# Substitutions in a nanobody directed at a bacterial monooxygenase

Target, a bacterial antibiotic biosynthesis monooxygenase: MIYVTAFLEVKPGNRAKLVEEFQKIVPEVLAEEGCLGYVPTIDTADPVVDAQTVRPEVVTVVEQWESPAALKAHLDAPHMAAFRERVGDILENVTLYVTEPTQ

Starting nanobody (VHH): EVQVVESGGGLVQPGGSLRLSCAASGFTSSTDIILIAWYRQAPGNQHERVAIIKSDGSTKYRDSVKGRFTISRDNAKNTGYLQMNSLKSEDTAVYYCATASLDDIYKYGIPFYWGQGTQVTVSS

Predicted starting complex, target first:
């Protein structure tokens, strides 16, 4: 079991478009073998805690996969390739962290 | 509160049939459940997906159950079904239903709701 936290930074003014595009693929991603969770999120409007810096141009996807193989198959899926084509022009940066339970 | 309840499990001989039901209730809107999935877990094994059906009626099956199991759904009742034919001893497991709703993903961050499971035992 693994967790993925993905941060997708967009060019200014494009976050709502990226959210819309994610909403189109969520049904397909949840239907993938080994997908246990796939939730697009955005930062809260105001900081909840002192350590938080609010990022207005970021979509954070919180994911859970059964295995690294399931994640790799997900990244190669046709609907993910199509998604990358539709949003490639609005993305500034993508950062992924793949983590596992400590025990 | 959303509730997912499985039923239809039991003891059956090899070659027999069972039909599982998955009743989902308590969603805050009449928004369709976007998918219903059946998982199973035998003692000492990891859980595995058996079948999935999307709101458009499209399905996927684990290779080991293709041709023997049929997943279906009644969108009006928010209910899913798993027809299990030609049952084998290796099908013995607790069967779990999982459901997903776009509204609950976007409002609450809950990707799947899980039932408590129903036991299926295939034994001579």
């Amino acid at each position: 079991m693994i967790y993925v936290t993905a941060f997708l930074e967009v060019k200014p003014g494009n976050r709502a478009k990226l959210v819309e595009e994610f909403q189109k693929i969520v049904p397909e991603v949840l239907a993938e073998e080994g997908c246990l969770g796939y939730v697009p999120t955005i930062d809260t409007a105001d900081p909840v805690v002192d350590a938080q810096t609010v990022r207005p141009e970021v979509v954070t996807v919180v994911e859970q996969w059964e295995s690294p193989a399931a994640l790799k198959a997900h990244l190669d899926a046709p609907h993910m390739a199509a998604f990358r084509e539709r949003v490639g022009d609005i993305l500034e940066n993508v950062t992924l962290y793949v983590t596992e339970p400590t025990q | 509160e959303v509730q997912v309840v499985e039923s239809g499990g039991g003891l059956v001989q090899p070659g027999g049939s069972l039909r599982l039901s998955c009743a989902a209730s308590g969603f805050t809107s009449s928004t369709d459940i976007i998918l219903i999935a059946w998982y199973r877990q035998a003692p000492g094994n990891q859980h595995e997906r058996v079948a999935i059906i999307k709101s458009d009626g499209s399905t996927k099956y684990r290779d080991s159950v293709k041709g023997r199991f049929t997943i279906s759904r009644d969108n009006a009742k928010n209910t899913g079904y798993l027809q299990m034919n030609s049952l084998k001893s290796e099908d013995t497991a607790v069967y779990y239903c999982a459901t997903a709703s776009l509204d609950d993903i976007y409002k609450y961050g809950i990707p799947f709701y899980w039932g408590q499971g129903t036991q299926v035992t295939v034994s001579s």

The target site comprises a helix face (Q23, V26, P27, E28, L30, A31), the following loop (E32, E33, C35) and a strand (L36 to P40). The starting binder meets the helix with all three complementarity-determining regions (CDRs), the strand with CDR3, and the loop with framework residue R49. Numbering is sequential along each chain and follows no antibody scheme.

All structures and binding outcomes here are computed, not measured. Each variant is built from and compared with the reference, the best design up to that point.

## I34->W, L35->M, I52->V and L102->Q

These binder positions all face the target helix: I34 touches its P27, L35 its L30 and A31, I52 its A31, and L102 its V26 and P27. The variant is predicted to fall far below the reference and has no reliable pose. A bulky tryptophan or polar glutamine may suit this nonpolar patch poorly.

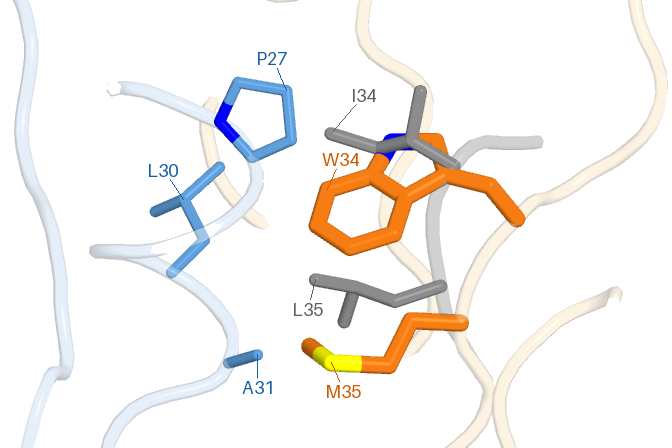
I34->W and L35->M near target P27, L30 and A31, with old side chains gray, new ones orange and target residues blue. These views use one predicted model apiece and draw its polar contacts as dashes; the description keeps to bonds found in a majority of the models.

## K54->M, Y106->M, P111->T and F112->W

In CDR2, K54 forms a salt bridge with target E28 and touches A31. In CDR3, Y106 hydrogen-bonds to the target Q23 backbone, P111 rests on target G37 and V39, and F112 on target L30 and L36. Together the substitutions strengthen the predicted interaction, and the variant becomes the reference.

M54 lies along target P27, E28 and A31, and M106 spans target Q23 and P40. T111 meets target L30, W112 only grazes target L30 and L36, and I105 gains target V26. Flexible methionines may fit well enough to offset the lost polar bonds, although no single substitution can be credited.

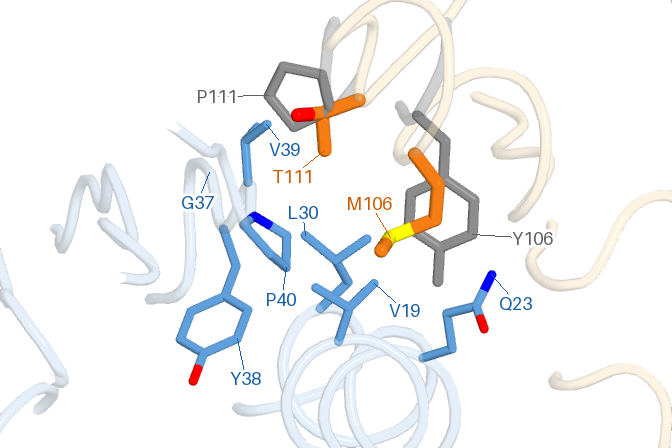
P111->T and Y106->M near target Q23, L30 and G37 to P40.

## I34->L, I52->V, G109->F and T111->L

Binder I34, I52 and T111 contact target P27, A31 and L30 respectively, while G109 brushes target V39. Modelling indicates a much weaker interface, so the reference stands. No dependable pose emerges, possibly because larger side chains at 109 and 111 crowd the target strand.

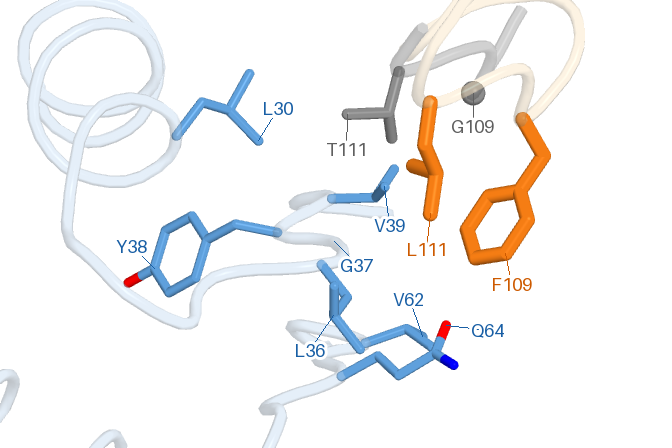
T111->L and G109->F near target L30 and L36 to V39.

## I34->V, I52->E, L102->G and W112->R

I34 and I52 sit against target P27 and A31, L102 against target Q23 and V26, and W112 lightly against target L30 and L36. With these substitutions, predicted affinity is severely compromised, and the binder cannot be placed with confidence. Removing nonpolar surface while bringing charges to a hydrophobic patch is a plausible cause.

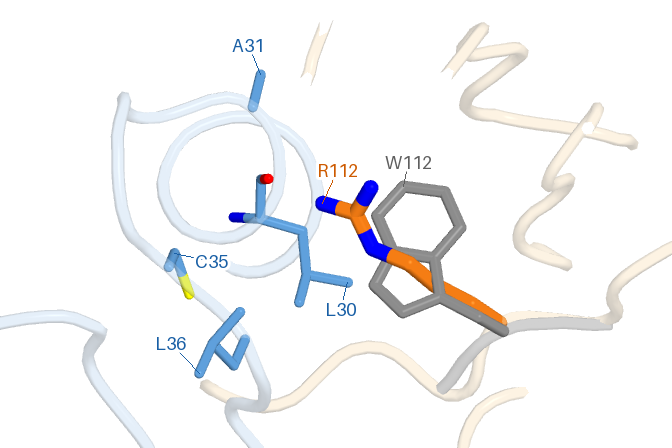
W112->R, overlaid on the reference pose, near target L30, A31, C35 and L36.

## I34->L and M54->R

Binder I34 and M54 share target P27, and M54 also reaches target E28 and A31. The variant is expected to underperform the reference by a wide margin, and its pose is unresolved. Charge alone seems an unlikely cause, since the starting design accommodates lysine at 54. The shape of leucine or the size of arginine may matter more.

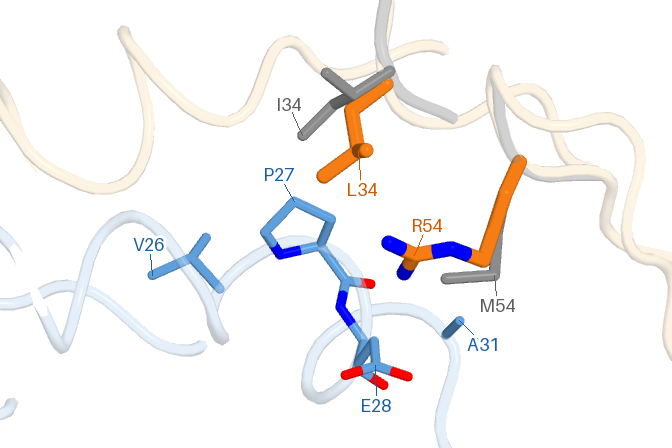
M54->R and I34->L, overlaid on the reference pose, near target V26, P27, E28 and A31.

## L35->F, I52->W, G109->W and T111->Y

L35 and T111 touch target L30, I52 touches target A31, and G109 skims target V39. The set greatly weakens the computed interaction and leaves no credible pose. Four added aromatic side chains probably exceed the available space.

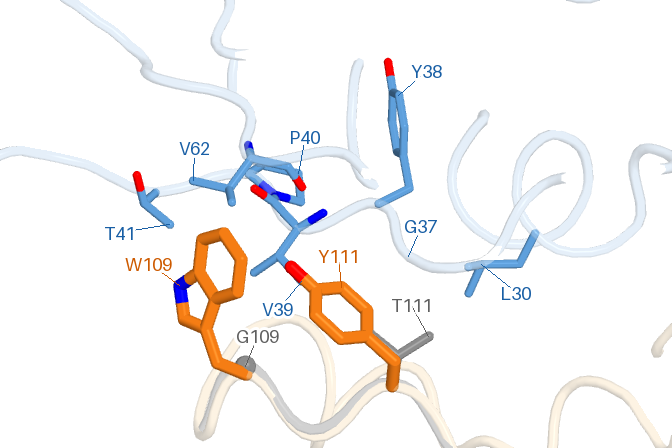
G109->W and T111->Y, overlaid on the reference pose, near target L30 and G37 to T41.

## I110->K

I110 lies in CDR3 and has no persistent target contact. The model indicates that lysine strengthens the interface, and K110 is carried forward.

K110 makes no lasting contact either. Target P27 gains binder I33 and L102 while losing I34, and M54 leaves target A31. These shifts do not clearly explain the gain, which may arise indirectly through loop conformation or attraction to the acidic target.

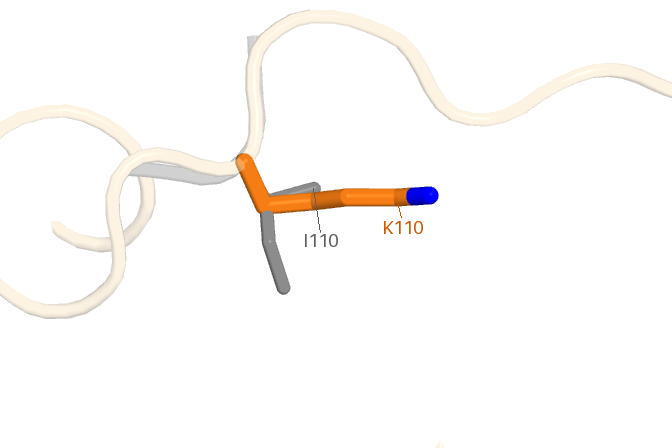
I110->K, with no target residue close enough to be drawn.

## T28->S, M106->F, T111->A and W112->F

T28 in CDR1 has no stable contact. M106 bridges target Q23 and P40, T111 meets target L30, and W112 grazes target L30 and L36. Predicted affinity drops sharply, and the reference is retained.

F106 adds target F22 and V26, F112 settles on target L30 and L36, and A111 only skims L30 and the strand. The wider reach of F106 evidently does not ensure improvement, and looser packing at 111 may contribute to the loss.

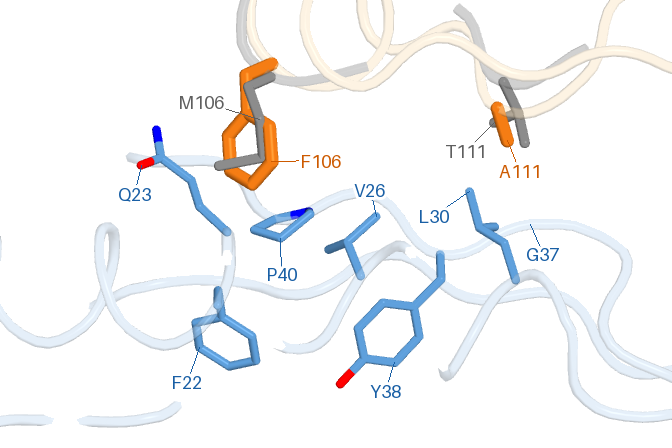
M106->F and T111->A near target F22, Q23, V26, L30, G37, Y38 and P40.

## L35->G and L102->I

In the reference, L35 touches target P27, and L102 covers target V26 and P27. The variant is predicted to underperform the reference.

G35 loses contact, I102 shifts to target Q23 and V26, and binder I34 moves onto target P27 and L30. Glycine may loosen CDR1, or the β-branched isoleucine may fit the helix less well.

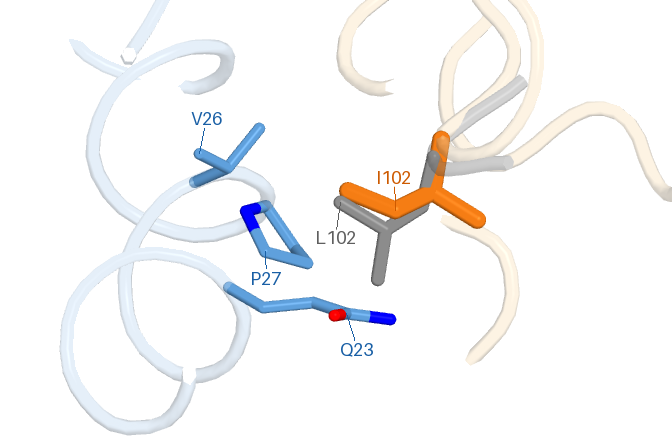
L102->I near target Q23, V26 and P27.

## L35->A and S55->E

L35 rests on target P27, whereas S55 in CDR2 has no consistent partner. The pair strengthens the modelled interaction, and both substitutions enter the reference.

Neither new residue holds a target contact. Binder I34 takes up target P27 and L30, and M54 exchanges target E28 for A31. The same shifts occur in the poorer G35 variant, so they do not account for the gain. Alanine may support the backbone better than glycine, or E55 may act indirectly.

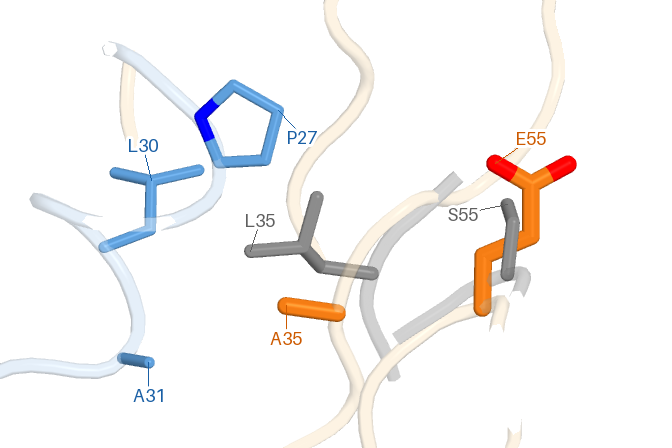
L35->A and S55->E with target P27, L30 and A31.

## I105->L and G109->D

I105 lies against target V26 and L30, and G109 makes marginal contact with target V39. The modelled interface is much weaker, with no trustworthy pose. Aspartate may be poorly tolerated beside a valine, the loop may need glycine, or leucine may fit the helix badly.

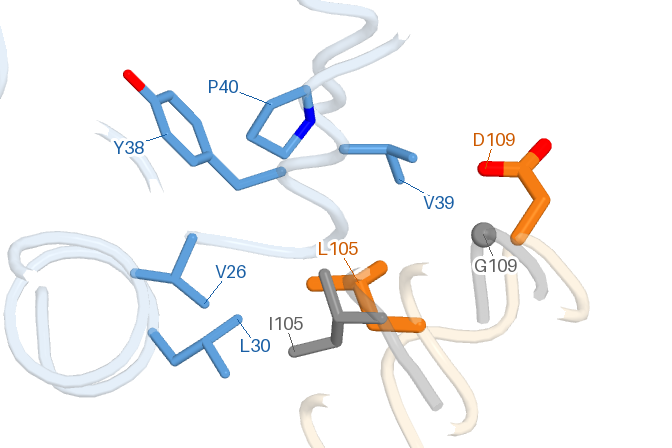
I105->L and G109->D near target V26, L30 and Y38 to P40.

## M54->F, K60->W, L102->M and W112->I

M54 touches target P27 and A31, K60 brushes target A31, and L102 meets target Q23 and V26. In this reference, W112 covers target L30 and L36 and hydrogen-bonds to the target C35 backbone. Computed affinity is heavily compromised, and the binder's placement is uncertain. Isoleucine cannot replace the indole as a hydrogen-bond donor, and the new aromatics may crowd the helix.

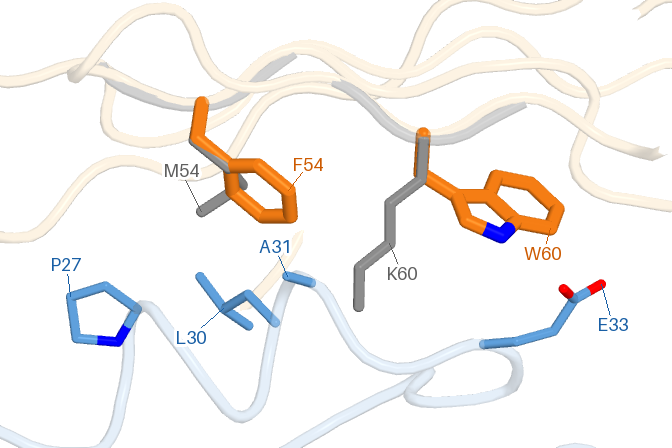
M54->F and K60->W, overlaid on the reference pose, near target P27, L30, A31 and E33.

## S29->F, M54->L, M106->L and W112->F

Binder S29 has no regular contact. M54 meets target P27 and A31, M106 target Q23 and P40, and W112 target L30, C35 and L36. The variant is predicted to perform far worse than the reference.

F29 stays out of contact, L106 keeps the same partners, and L54 retains only target A31. F112 still touches the leucines but loses the backbone hydrogen bond, while binder I105 slips from the helix to target V39. Either loss could contribute.

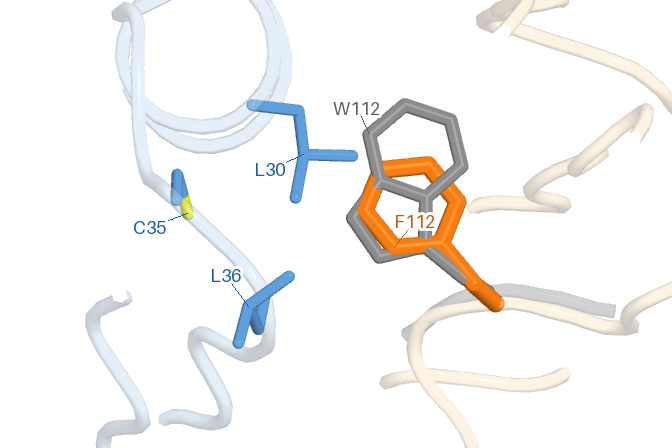
W112->F near target L30, C35 and L36.

## M54->Q, I105->V, T111->E and W112->A

M54 and I105 lie on the target helix, and W112 engages target L30, C35 and L36. T111 now sits over target G37 and hydrogen-bonds to the target Y38 backbone. The substitutions greatly weaken the predicted interaction, and no pose is well defined. Smaller residues at 105 and 112 probably uncover target L30, and glutamate may be hard to bury against the strand.

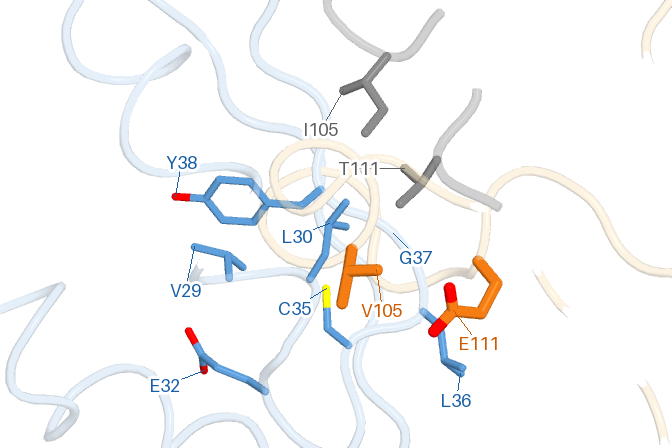
T111->E and I105->V, overlaid on the reference pose, near target L30 and C35 to Y38.

## T28->A, M106->F, T111->A and W112->F

T28 lacks a stable partner, M106 spans target Q23 and P40, and T111 and W112 bond to the target backbone at Y38 and C35. The model indicates a far weaker interface.

F106 again adds target F22 and V26. A111 and F112 keep their packing partners but lose the hydrogen bonds. The similar result with S28 points to the shared CDR3 substitutions as the likely cause.

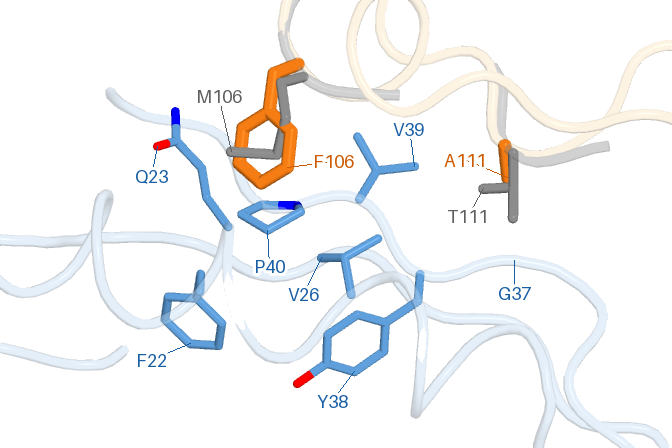
M106->F and T111->A near target F22, Q23, V26 and G37 to P40.

## M54->L and L102->G

M54 contacts target P27 and A31, and L102 contacts target Q23 and V26. Expected affinity is strongly reduced, so the reference stands.

L54 keeps the same partners, but G102 loses contact. Binder I105 leaves target L30, and T111 and W112 lose their hydrogen bonds to the target backbone. This suggests that L102 helps position CDR3, although an effect of L54 is not excluded.

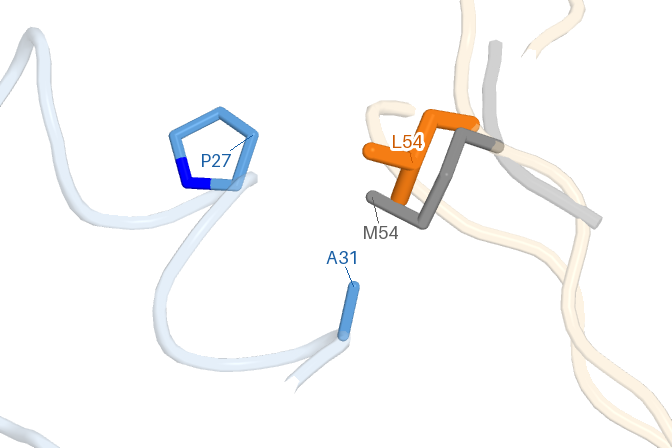
M54->L near target P27 and A31.

## The final design

The best design carries L35->A, K54->M, S55->E, Y106->M, I110->K, P111->T and F112->W. It is predicted to bind far better than the starting nanobody, with a confidently modelled interface.

Final sequence: EVQVVESGGGLVQPGGSLRLSCAASGFTSSTDIIAIAWYRQAPGNQHERVAIIMEDGSTKYRDSVKGRFTISRDNAKNTGYLQMNSLKSEDTAVYYCATASLDDIMKYGKTWYWGQGTQVTVSS

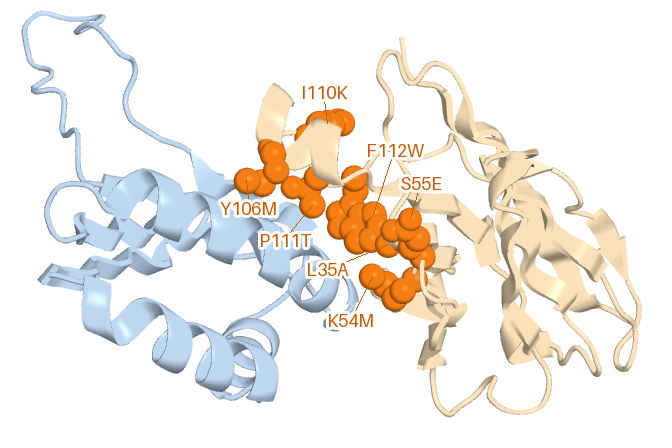
The final complex, with the target pale blue, the binder pale orange and side chains that differ from the start as orange spheres.

## What the target wants from a binder

The predictions favor medium-sized nonpolar side chains along the target helix: binder I34 on P27 and L30, M54 on P27 and A31, L102 on Q23 and V26, and I105 on V26 and L30. A flexible M106 links target Q23 to P40.

Along the loop and strand, they favor hydrogen bonds to the target backbone. The binder's small, polar T111 bonds to target Y38, and its W112 bonds to target C35 while covering L30 and L36. Framework R49, which is never varied, bonds to target A31 and E32. The added charges that survive, binder E55 and K110, lie outside the contact surface.

The predictions disfavor new charges on the hydrophobic patch, large aromatics in the CDR1 and CDR2 contact positions, and phenylalanine at 106 combined with smaller residues at 111 and 112. Every variant that replaces binder I34, I52, L102, I105, G109, T111 or W112 fares worse. Because only I110->K is tested alone, these preferences are inferred from combinations of substitutions.